Sequence changes in a minibinder against the sulfurtransferase subunit TusD

Target, sulfurtransferase complex subunit TusD from Alcanivoracaceae (possibly one domain of the protein): MQFSILVTAGPETAAAVTALHTTEALLRSPYSLFRVFFYGDGVHLANRLIHPGRDGEAVASRWQSLVKDNALPARVCVGAALRRGVTDDTEGQRAGLKGNNLAEGFQLVGLGEWVEAARHSDRVLHFG

Starting binder, 86 residues: GELRSGYSSSKGNNPIEARVDGMLVAIVKRLSEKTIEVKLTPEAYAEVPGAKVEIIPLLQKPDRAIYVIDIVADGKVRMNVAVEFN

Predicted complex (target, then binder):
Amino acid sequence: MQFSILVTAGPETAAAVTALHTTEALLRSPYSLFRVFFYGDGVHLANRLIHPGRDGEAVASRWQSLVKDNALPARVCVGAALRRGVTDDTEGQRAGLKGNNLAEGFQLVGLGEWVEAARHSDRVLHFG
Amino acid sequence: GELRSGYSSSKGNNPIEARVDGMLVAIVKRLSEKTIEVKLTPEAYAEVPGAKVEIIPLLQKPDRAIYVIDIVADGKVRMNVAVEFN
């Protein structure tokens, strides 16, 4: 059984925490993970410049460590990311922006990668 | 929309009010380390006539558990919800 995960909730939400815990559990389960897709406010979880707050102290950094340490198939919607000030060098330069803040292991992609994930997966989980 | 997926959690092993798009779809009780009880609400049956439950355990520990609960009709998943006992 193969899962894909859609995260549309930002780093200070209960949804982002539950998504993290569910992803961690899935990785230890007999089930497979095809893709994790970050859209809407969820793109902020891929921002390596987010300073941890009191309750959100670990959420974005924990997501970033999980992605890096497990080579997760983490994809971030490029349009949603750019609208929210999240970018790598390539897409930022194409949009006329200076700098980059996309965390290691995340990749900026179009919405087609979510459509593909939904088609290849037996189950979809949405945390929004 | 095309995706109807929710999440809910509780402290410890307290019962979970599982929600999708703000709608209460199930009450989930943890009966043992490896067993939960899922009771669909009238709202869930109204939304998905003929609904049945399929339970997918992701994590089962004495003080923590995570399940995916599928609400199924006509051999298709109509809604699902991730629940965490933490």
């Amino acid at each position: 059984m193969q899962f894909s995960i859609l995260v549309t909730a930002g780093p200070e939400t209960a949804a982002a925490v539950t998504a993290l815990h569910t992803t961690e559990a899935l990785l230890r389960s007999p089930y497979s993970l095809f893709r994790v897709f970050f859209y809407g406010d969820g793109v902020h979880l891929a921002n390596r410049l987010i300073h941890p707050g009191r309750d959100g102290e670990a959420v974005a950094s924990r997501w970033q460590s999980l992605v890096k340490d497990n080579a997760l198939p983490a994809r971030v919607c490029v349009g949603a990311a750019l609208r929210r000030g999240v970018t790598d060098d390539t897409e930022g330069q194409r949009a006329g922006l200076k700098g980059n803040n996309l965390a290691e292991g995340f990749q900026l992609v179009g919405l087609g990668e979510w459509v593909e994930a939904a088609r290849h997966s037996d189950r979809v989980l949405h945390f929004g | 929309g095309e995706l109807r997926s929710g999440y809910s959690s509780s402290k410890g092993n307290n019962p979970i009010e599982a929600r999708v798009d703000g709608m209460l779809v199930a009450i989930v009780k943890r009966l043992s380390e490896k067993t939960i009880e899922v009771k669909l609400t009238p709202e869930a049956y109204a939304e998905v006539p003929g609904a049945k439950v399929e339970i997918i355990p992701l994590l089962q520990k004495p003080d923590r558990a995570i399940y995916v609960i599928d609400i199924v009709a006509d051999g298709k998943v109509r809604m699902n919800v991730a629940v965490e006992f933490n």

The site combines the target's last strand, Arg123 to Phe127, with a helix carrying Thr18, His21 and Thr22 and a nonpolar patch around Met1 and Tyr31. The binder meets it mainly through its own strands 1, 5, 6 and 7. All structures and outcomes are computed rather than measured, with each replacement judged by its predicted interface. Every candidate is made from the running best, initially the starting binder.

1. Tyr7Thr, in binder strand 1, is predicted to bind more tightly and becomes the running best. Tyrosine lies against target Ala15, Thr18 and Phe127, whereas threonine keeps only Phe127. Binder Glu84 now reaches target Thr18, and binder Leu58 reaches target Leu26, suggesting that removing the bulky ring lets other side chains settle closer.

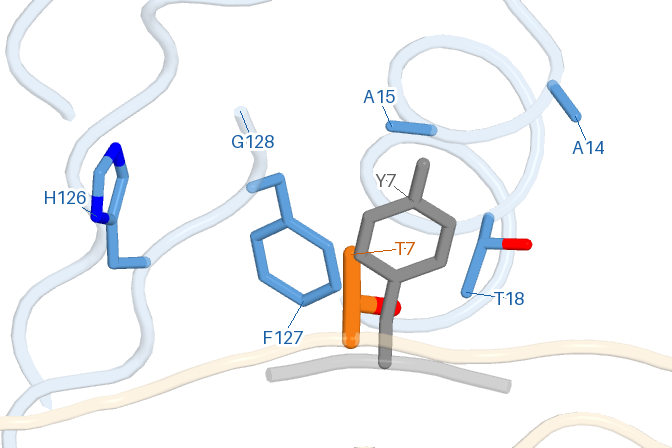
Tyr7Thr near target Ala15, Thr18 and Phe127, with the old side chain gray, the new one orange and target residues blue. Only one of the repeated predictions is pictured each time, with dashes for its possible hydrogen bonds; the description keeps to bonds found in a majority of the models.

2. Ala82Phe, in strand 7, scores far below the running best and is dropped. Alanine sits against target Phe127, and with phenylalanine the binder cannot be placed reliably. There is probably room here for a methyl group but not for a ring.

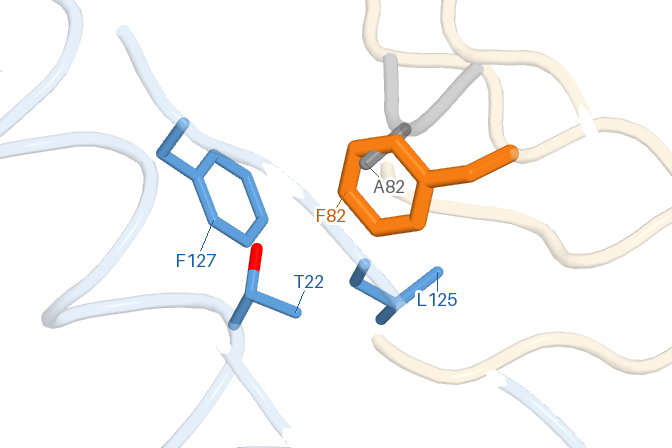
Ala82Phe beside target Thr22, Leu125 and Phe127.

3. Glu54His, in strand 5, leaves predicted binding about the same, so glutamate stays. Either side chain only grazes target Arg123, which may be why losing the negative charge matters little.

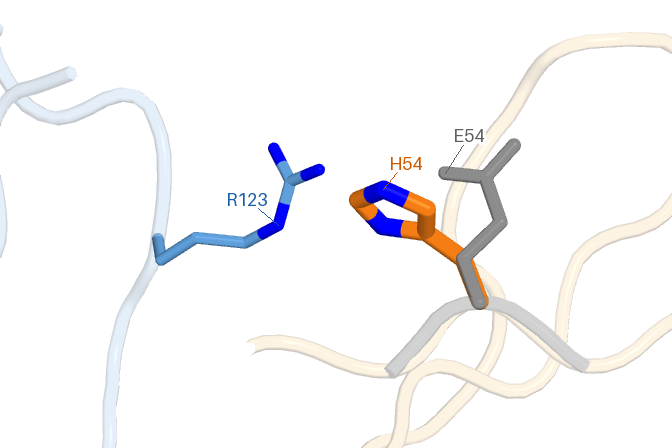
Glu54His and target Arg123.

4. With Asn80Glu, in strand 7, the modelled interface deteriorates sharply, and asparagine is retained. Both residues hydrogen-bond to the backbone of target Val124. Glutamate adds a salt bridge to target Arg123 and contact with target Leu125, which binder Ser5 no longer touches. The longer side chain may disturb the neighbouring fit, but the contacts do not explain so large a loss.

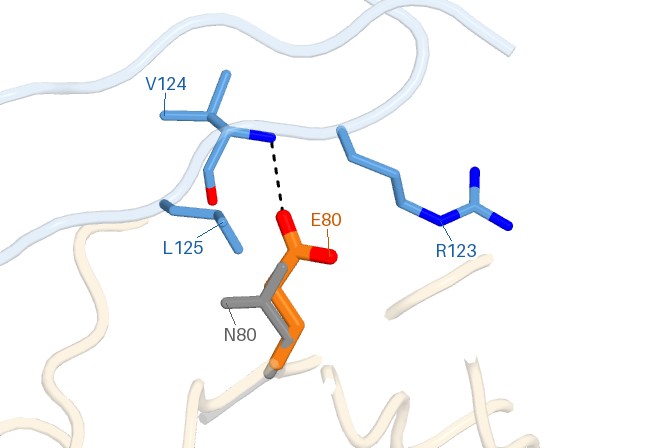
Asn80Glu alongside target Arg123, Val124 and Leu125.

5. Ser9Tyr + Asn80Trp, in strands 1 and 7, is a much poorer predicted binder and is discarded. Serine only skims target Ala14 and Thr18; tyrosine rests on both, as well as Ala15 and Phe127, and bonds to the Ala15 backbone. Tryptophan keeps the bond to target Val124. Binder Ser5, however, loses its contacts with target Leu125 and His126, including a hydrogen bond. One or both rings may lever it off the target strand.

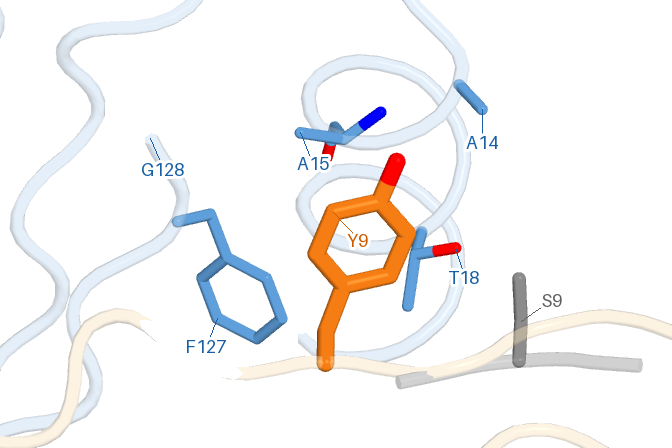
Ser9Tyr near target Ala14, Ala15, Thr18 and Phe127, with the old binder laid onto the new pose.

6. Thr7Ser + Glu84Asp, also in strands 1 and 7, is predicted to bind more weakly and is not kept. Serine retains target Phe127 and adds Thr18. Glutamate hydrogen-bonds to target Thr18 and His21, but aspartate, one carbon shorter, reaches only His21. Binder Ser5 also loses a bond to the target Val124 backbone. The shortened acid is a plausible cause, although this pair does not isolate it.

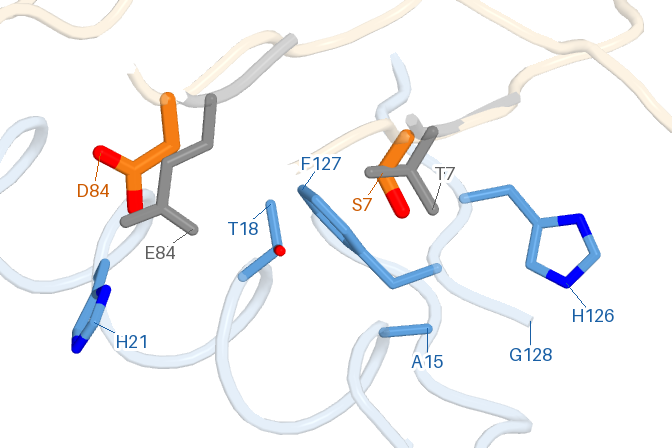
Thr7Ser + Glu84Asp with target Thr18, His21 and Phe127.

7. Leu59Glu, in strand 5, improves the modelled interface and is carried forward. Leucine makes only glancing contact with target Ala25, while glutamate forms a salt bridge with target Arg28. Binder Arg64 gains a hydrogen bond to target His21. These polar gains apparently outweigh the new proximity of binder Lys61 to the like charge of target Arg28.

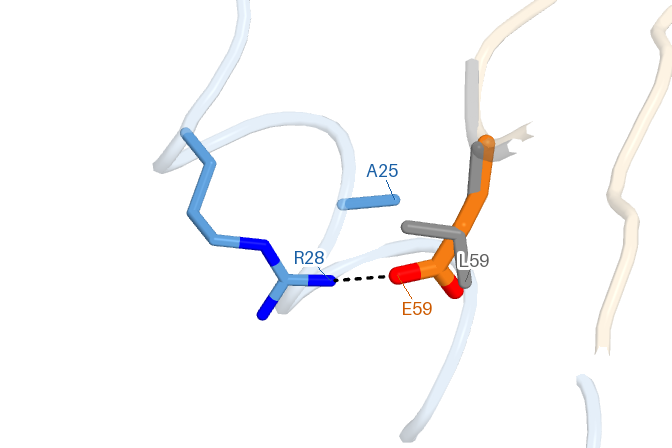
Leu59Glu near target Ala25 and Arg28.

8. Ile66Thr, in strand 6, is predicted to bind far more weakly and is set aside. Isoleucine covers target His21 and Thr22, whereas threonine meets Thr22 and Ala25. Binder Arg64 loses its hold on target His21 as well. The smaller, more polar side chain probably supports the helix less well, and a new salt bridge from binder Glu54 to target Arg123 does not compensate.

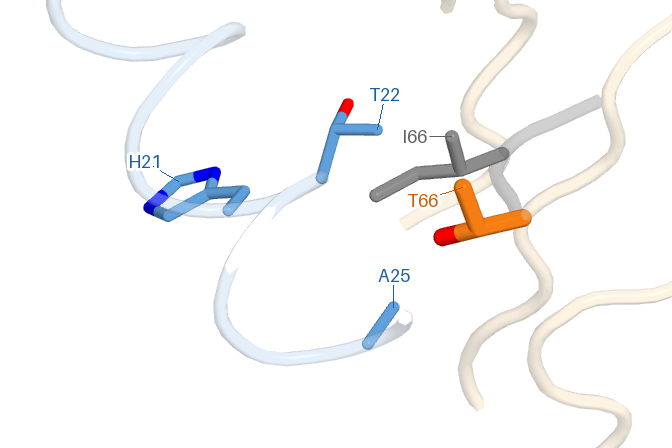
Ile66Thr with target His21, Thr22 and Ala25.

9. Lys61Glu + Glu84His, in strands 5 and 7, scores below the running best, which stands. The first replacement removes the like charge near target Arg28 but forms no lasting contact. Histidine preserves the bonds to target Thr18 and His21, yet binder Arg64 leaves that target histidine. The acid at position 84 may help to position the binder's arginine, though either replacement could be responsible.

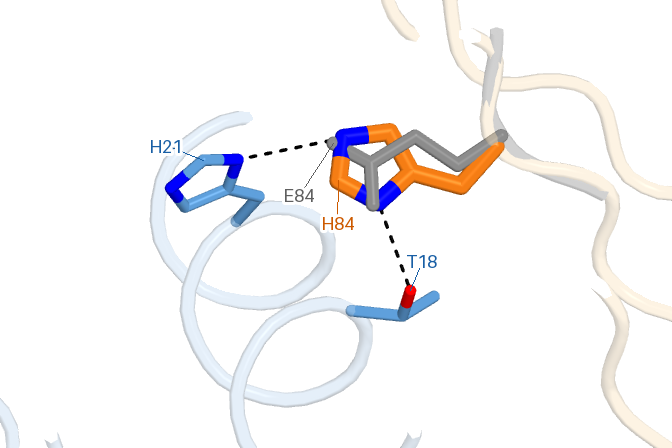
Glu84His beside target Thr18 and His21.

10. Ala46Lys + Glu59Phe gives a poorer predicted binder and is dropped. Position 46, in the binder's first helix, has no stable target contact in either form. Phenylalanine merely brushes target Ala25 and Arg28, so the salt bridge disappears, as does the bond from binder Arg64 to target His21. Loss of the charge pair is the likelier cause, although the two replacements are not separated.

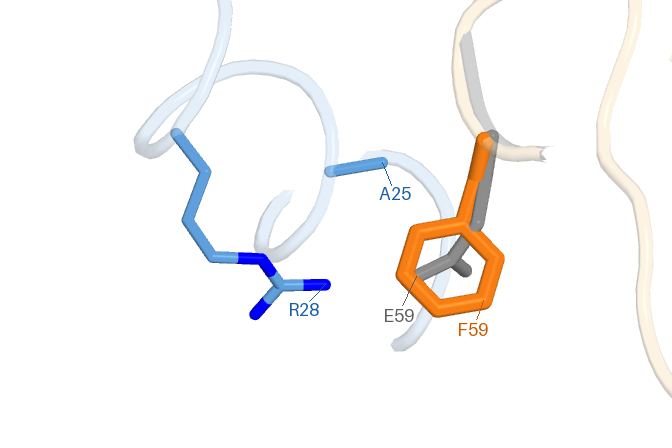
Glu59Phe near target Ala25 and Arg28.

11. Asp70Leu, in strand 6, makes the modelled interface deteriorate markedly, and aspartate stays. Leucine still lies against target Arg123 but cannot reproduce the salt bridge. Binder Ser5 also loses its bond to the target His126 backbone. Since the two side chains are broadly similar in shape, charge seems to be what this position needs.

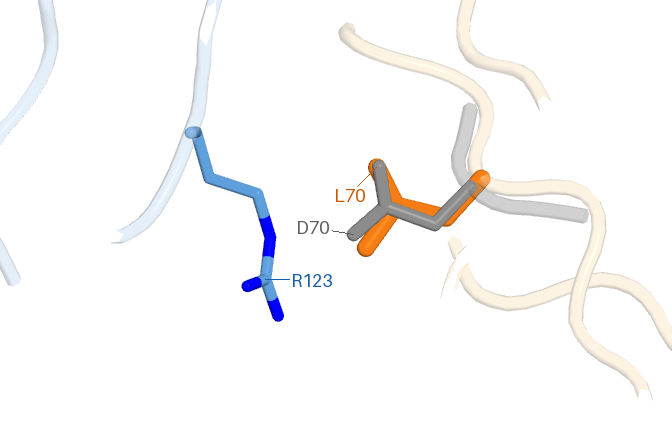
Asp70Leu and target Arg123.

12. Glu59Asp + Arg64Lys, in strands 5 and 6, is predicted to bind more weakly and is not adopted. Aspartate maintains the salt bridge with target Arg28. Lysine keeps arginine's charge but loses both the packing and the hydrogen bond at target His21. This points, without proof, to a role for arginine's longer reach and flat guanidinium group.

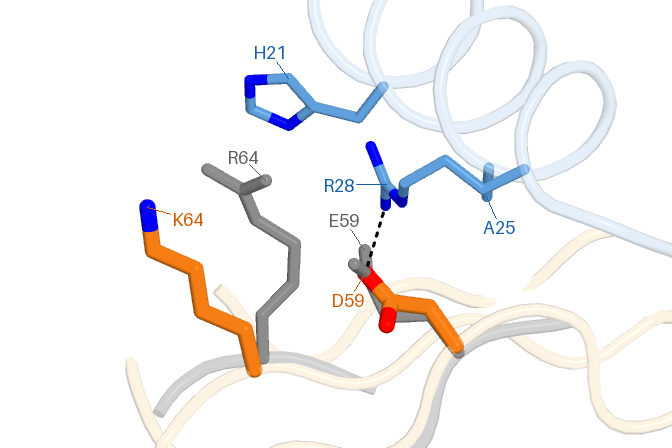
Glu59Asp + Arg64Lys with target His21, Ala25 and Arg28.

13. Glu84Leu scores far below the running best and is rejected. Leucine touches target Thr18, but its nonpolar side chain cannot make glutamate's hydrogen bonds to Thr18 and His21. Binder Arg64 loses its bond to target His21 too. This face of the helix appears to need a polar partner.

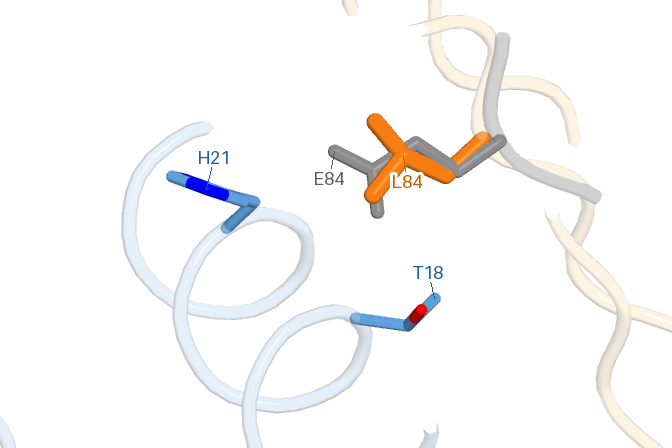
Glu84Leu next to target Thr18 and His21.

14. Gly6Ser, in strand 1, is a poorer predicted binder, so glycine remains. Both residues make only marginal contact with target His126, and the contacts offer no explanation. Glycine may permit a backbone shape that suits this strand.

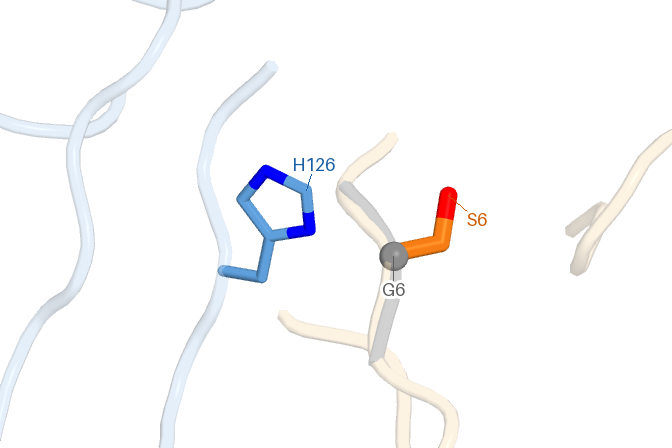
Gly6Ser and target His126.

15. With Ser9His, further along strand 1, the modelled interface deteriorates, and serine is retained. Where serine hardly reaches the target helix, histidine rests on its Ala14 and hydrogen-bonds to its Thr18. Binder Glu54 gains a salt bridge to target Arg123, but binder Arg64 comes near the like charge of target Arg28. As may happen with tyrosine in candidate 5, extra bulk here could shift the binder unfavorably despite adding contacts.

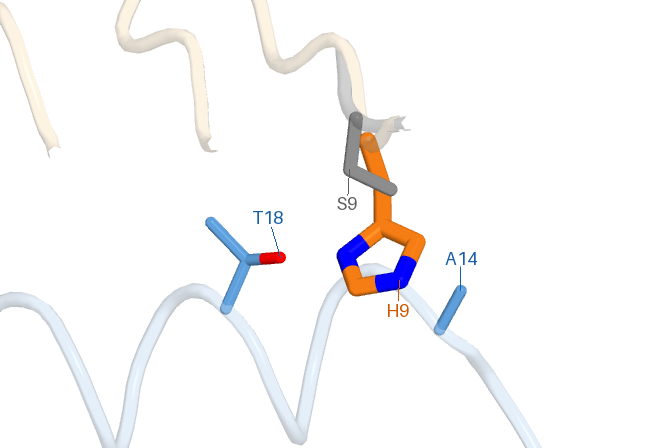
Ser9His beside target Ala14 and Thr18.

16. Leu3Glu + Thr7Ser scores above the running best and takes its place. In the binder's N-terminal loop, leucine simply lies against target Val124; glutamate keeps that contact, bonds to the Val124 backbone and also meets target Arg123. Serine holds target Phe127 as threonine does. Binder Gly1 gains backbone-to-backbone hydrogen bonds with target Ala118 and Ser121, and binder Ser5 closes onto target Val124. A better anchored N-terminus may explain the gain, but neither replacement is tested alone.

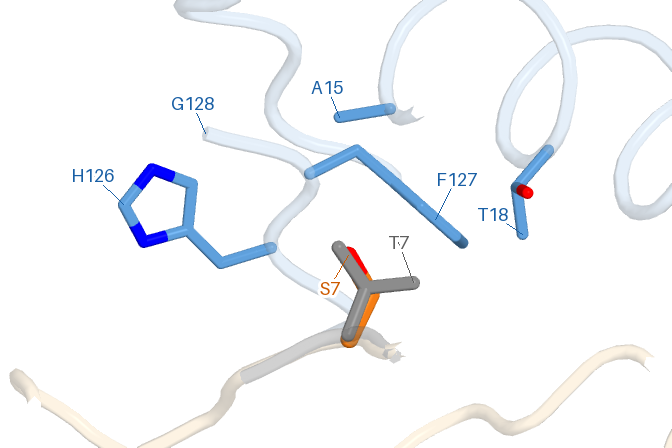
Thr7Ser near target Thr18, His126 and Phe127.

17. Glu84Asp, now as a single replacement, is predicted to bind much more weakly and is discarded. Aspartate still touches target Thr18 and His21 but hydrogen-bonds only to His21. Binder Glu3 and Ser5 also lose packing against target Val124. The result supports the inference from candidate 6 that the acid needs glutamate's length to bond with both helix residues.

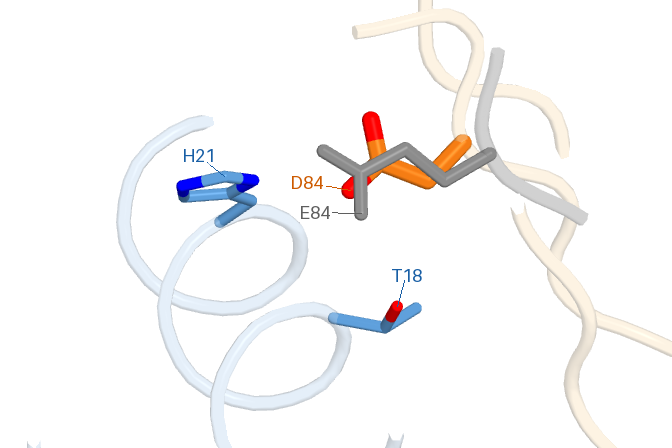
Glu84Asp with target Thr18 and His21.

18. Glu84Arg + Asn86Val, both in strand 7, scores below the running best and is not kept. Arginine contacts target Thr18 and His21 but bonds only to Thr18, and valine gives up asparagine's faint contact with target His21. Binder Arg64 also leaves that histidine, perhaps repelled by the new positive charge. The share due to each replacement is unknown.

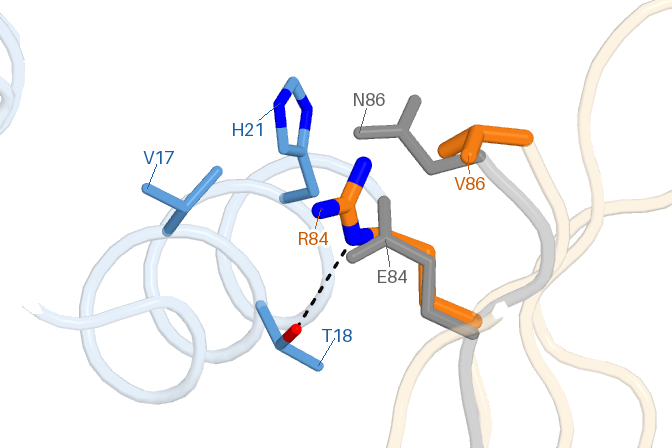
Glu84Arg + Asn86Val near target Val17, Thr18 and His21.

19. Arg4Lys, in strand 1, scores about level with the running best, so arginine stays. Neither residue engages the target consistently, and the charge is conserved, which fits the lack of effect.

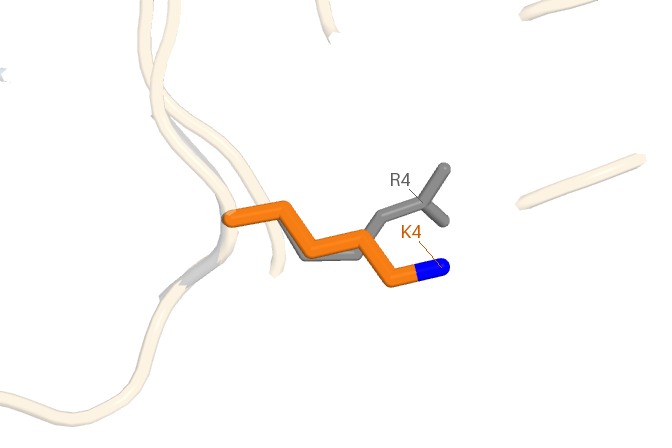
Arg4Lys, with no target residue close enough to be drawn.

The overall best is candidate 16, which carries Leu3Glu + Tyr7Ser + Leu59Glu relative to the starting binder. It is predicted to bind far more tightly than the start, and its interface is modelled with confidence.

Final binder: GEERSGSSSSKGNNPIEARVDGMLVAIVKRLSEKTIEVKLTPEAYAEVPGAKVEIIPLEQKPDRAIYVIDIVADGKVRMNVAVEFN

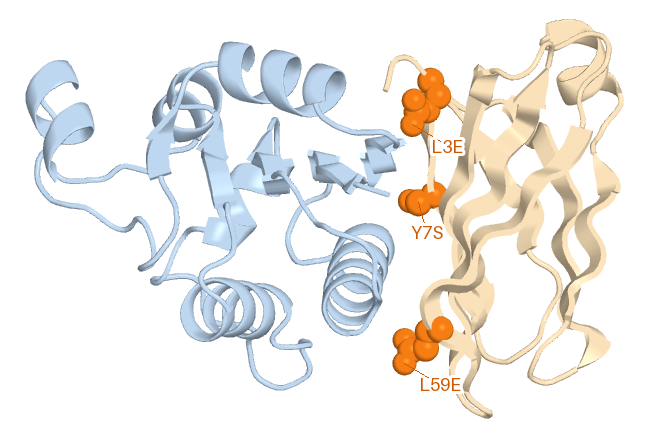
The final complex, with the target pale blue, the binder pale orange and side chains that differ from the start as orange spheres.

Along the target's last strand, the predictions favor polar binder residues that reach the backbone: Glu3 and Asn80 at target Val124, and Ser5 at target Val124 and His126. They favor small binder side chains against target Phe127, with serine or threonine at position 7 and alanine at 82. Acids are preferred opposite the target's arginines, with binder Asp70 facing Arg123 and binder Glu59 facing Arg28.

At target Thr18, His21 and Thr22, the predictions favor a binder with nonpolar Ile66, hydrogen-bonding Arg64 and, consistently, the long acid Glu84. Binder Ile56 and Leu58 cover the patch around target Tyr31, though no candidate varies them. The predictions argue against bulky rings at binder positions 7, 9 and 82, larger residues at 6 and 80, a small polar residue at 66, and removal of the acids at 59, 70 and 84. An added local contact is not favored when it comes at the expense of the binder's fit along the target strand or its hold on target His21.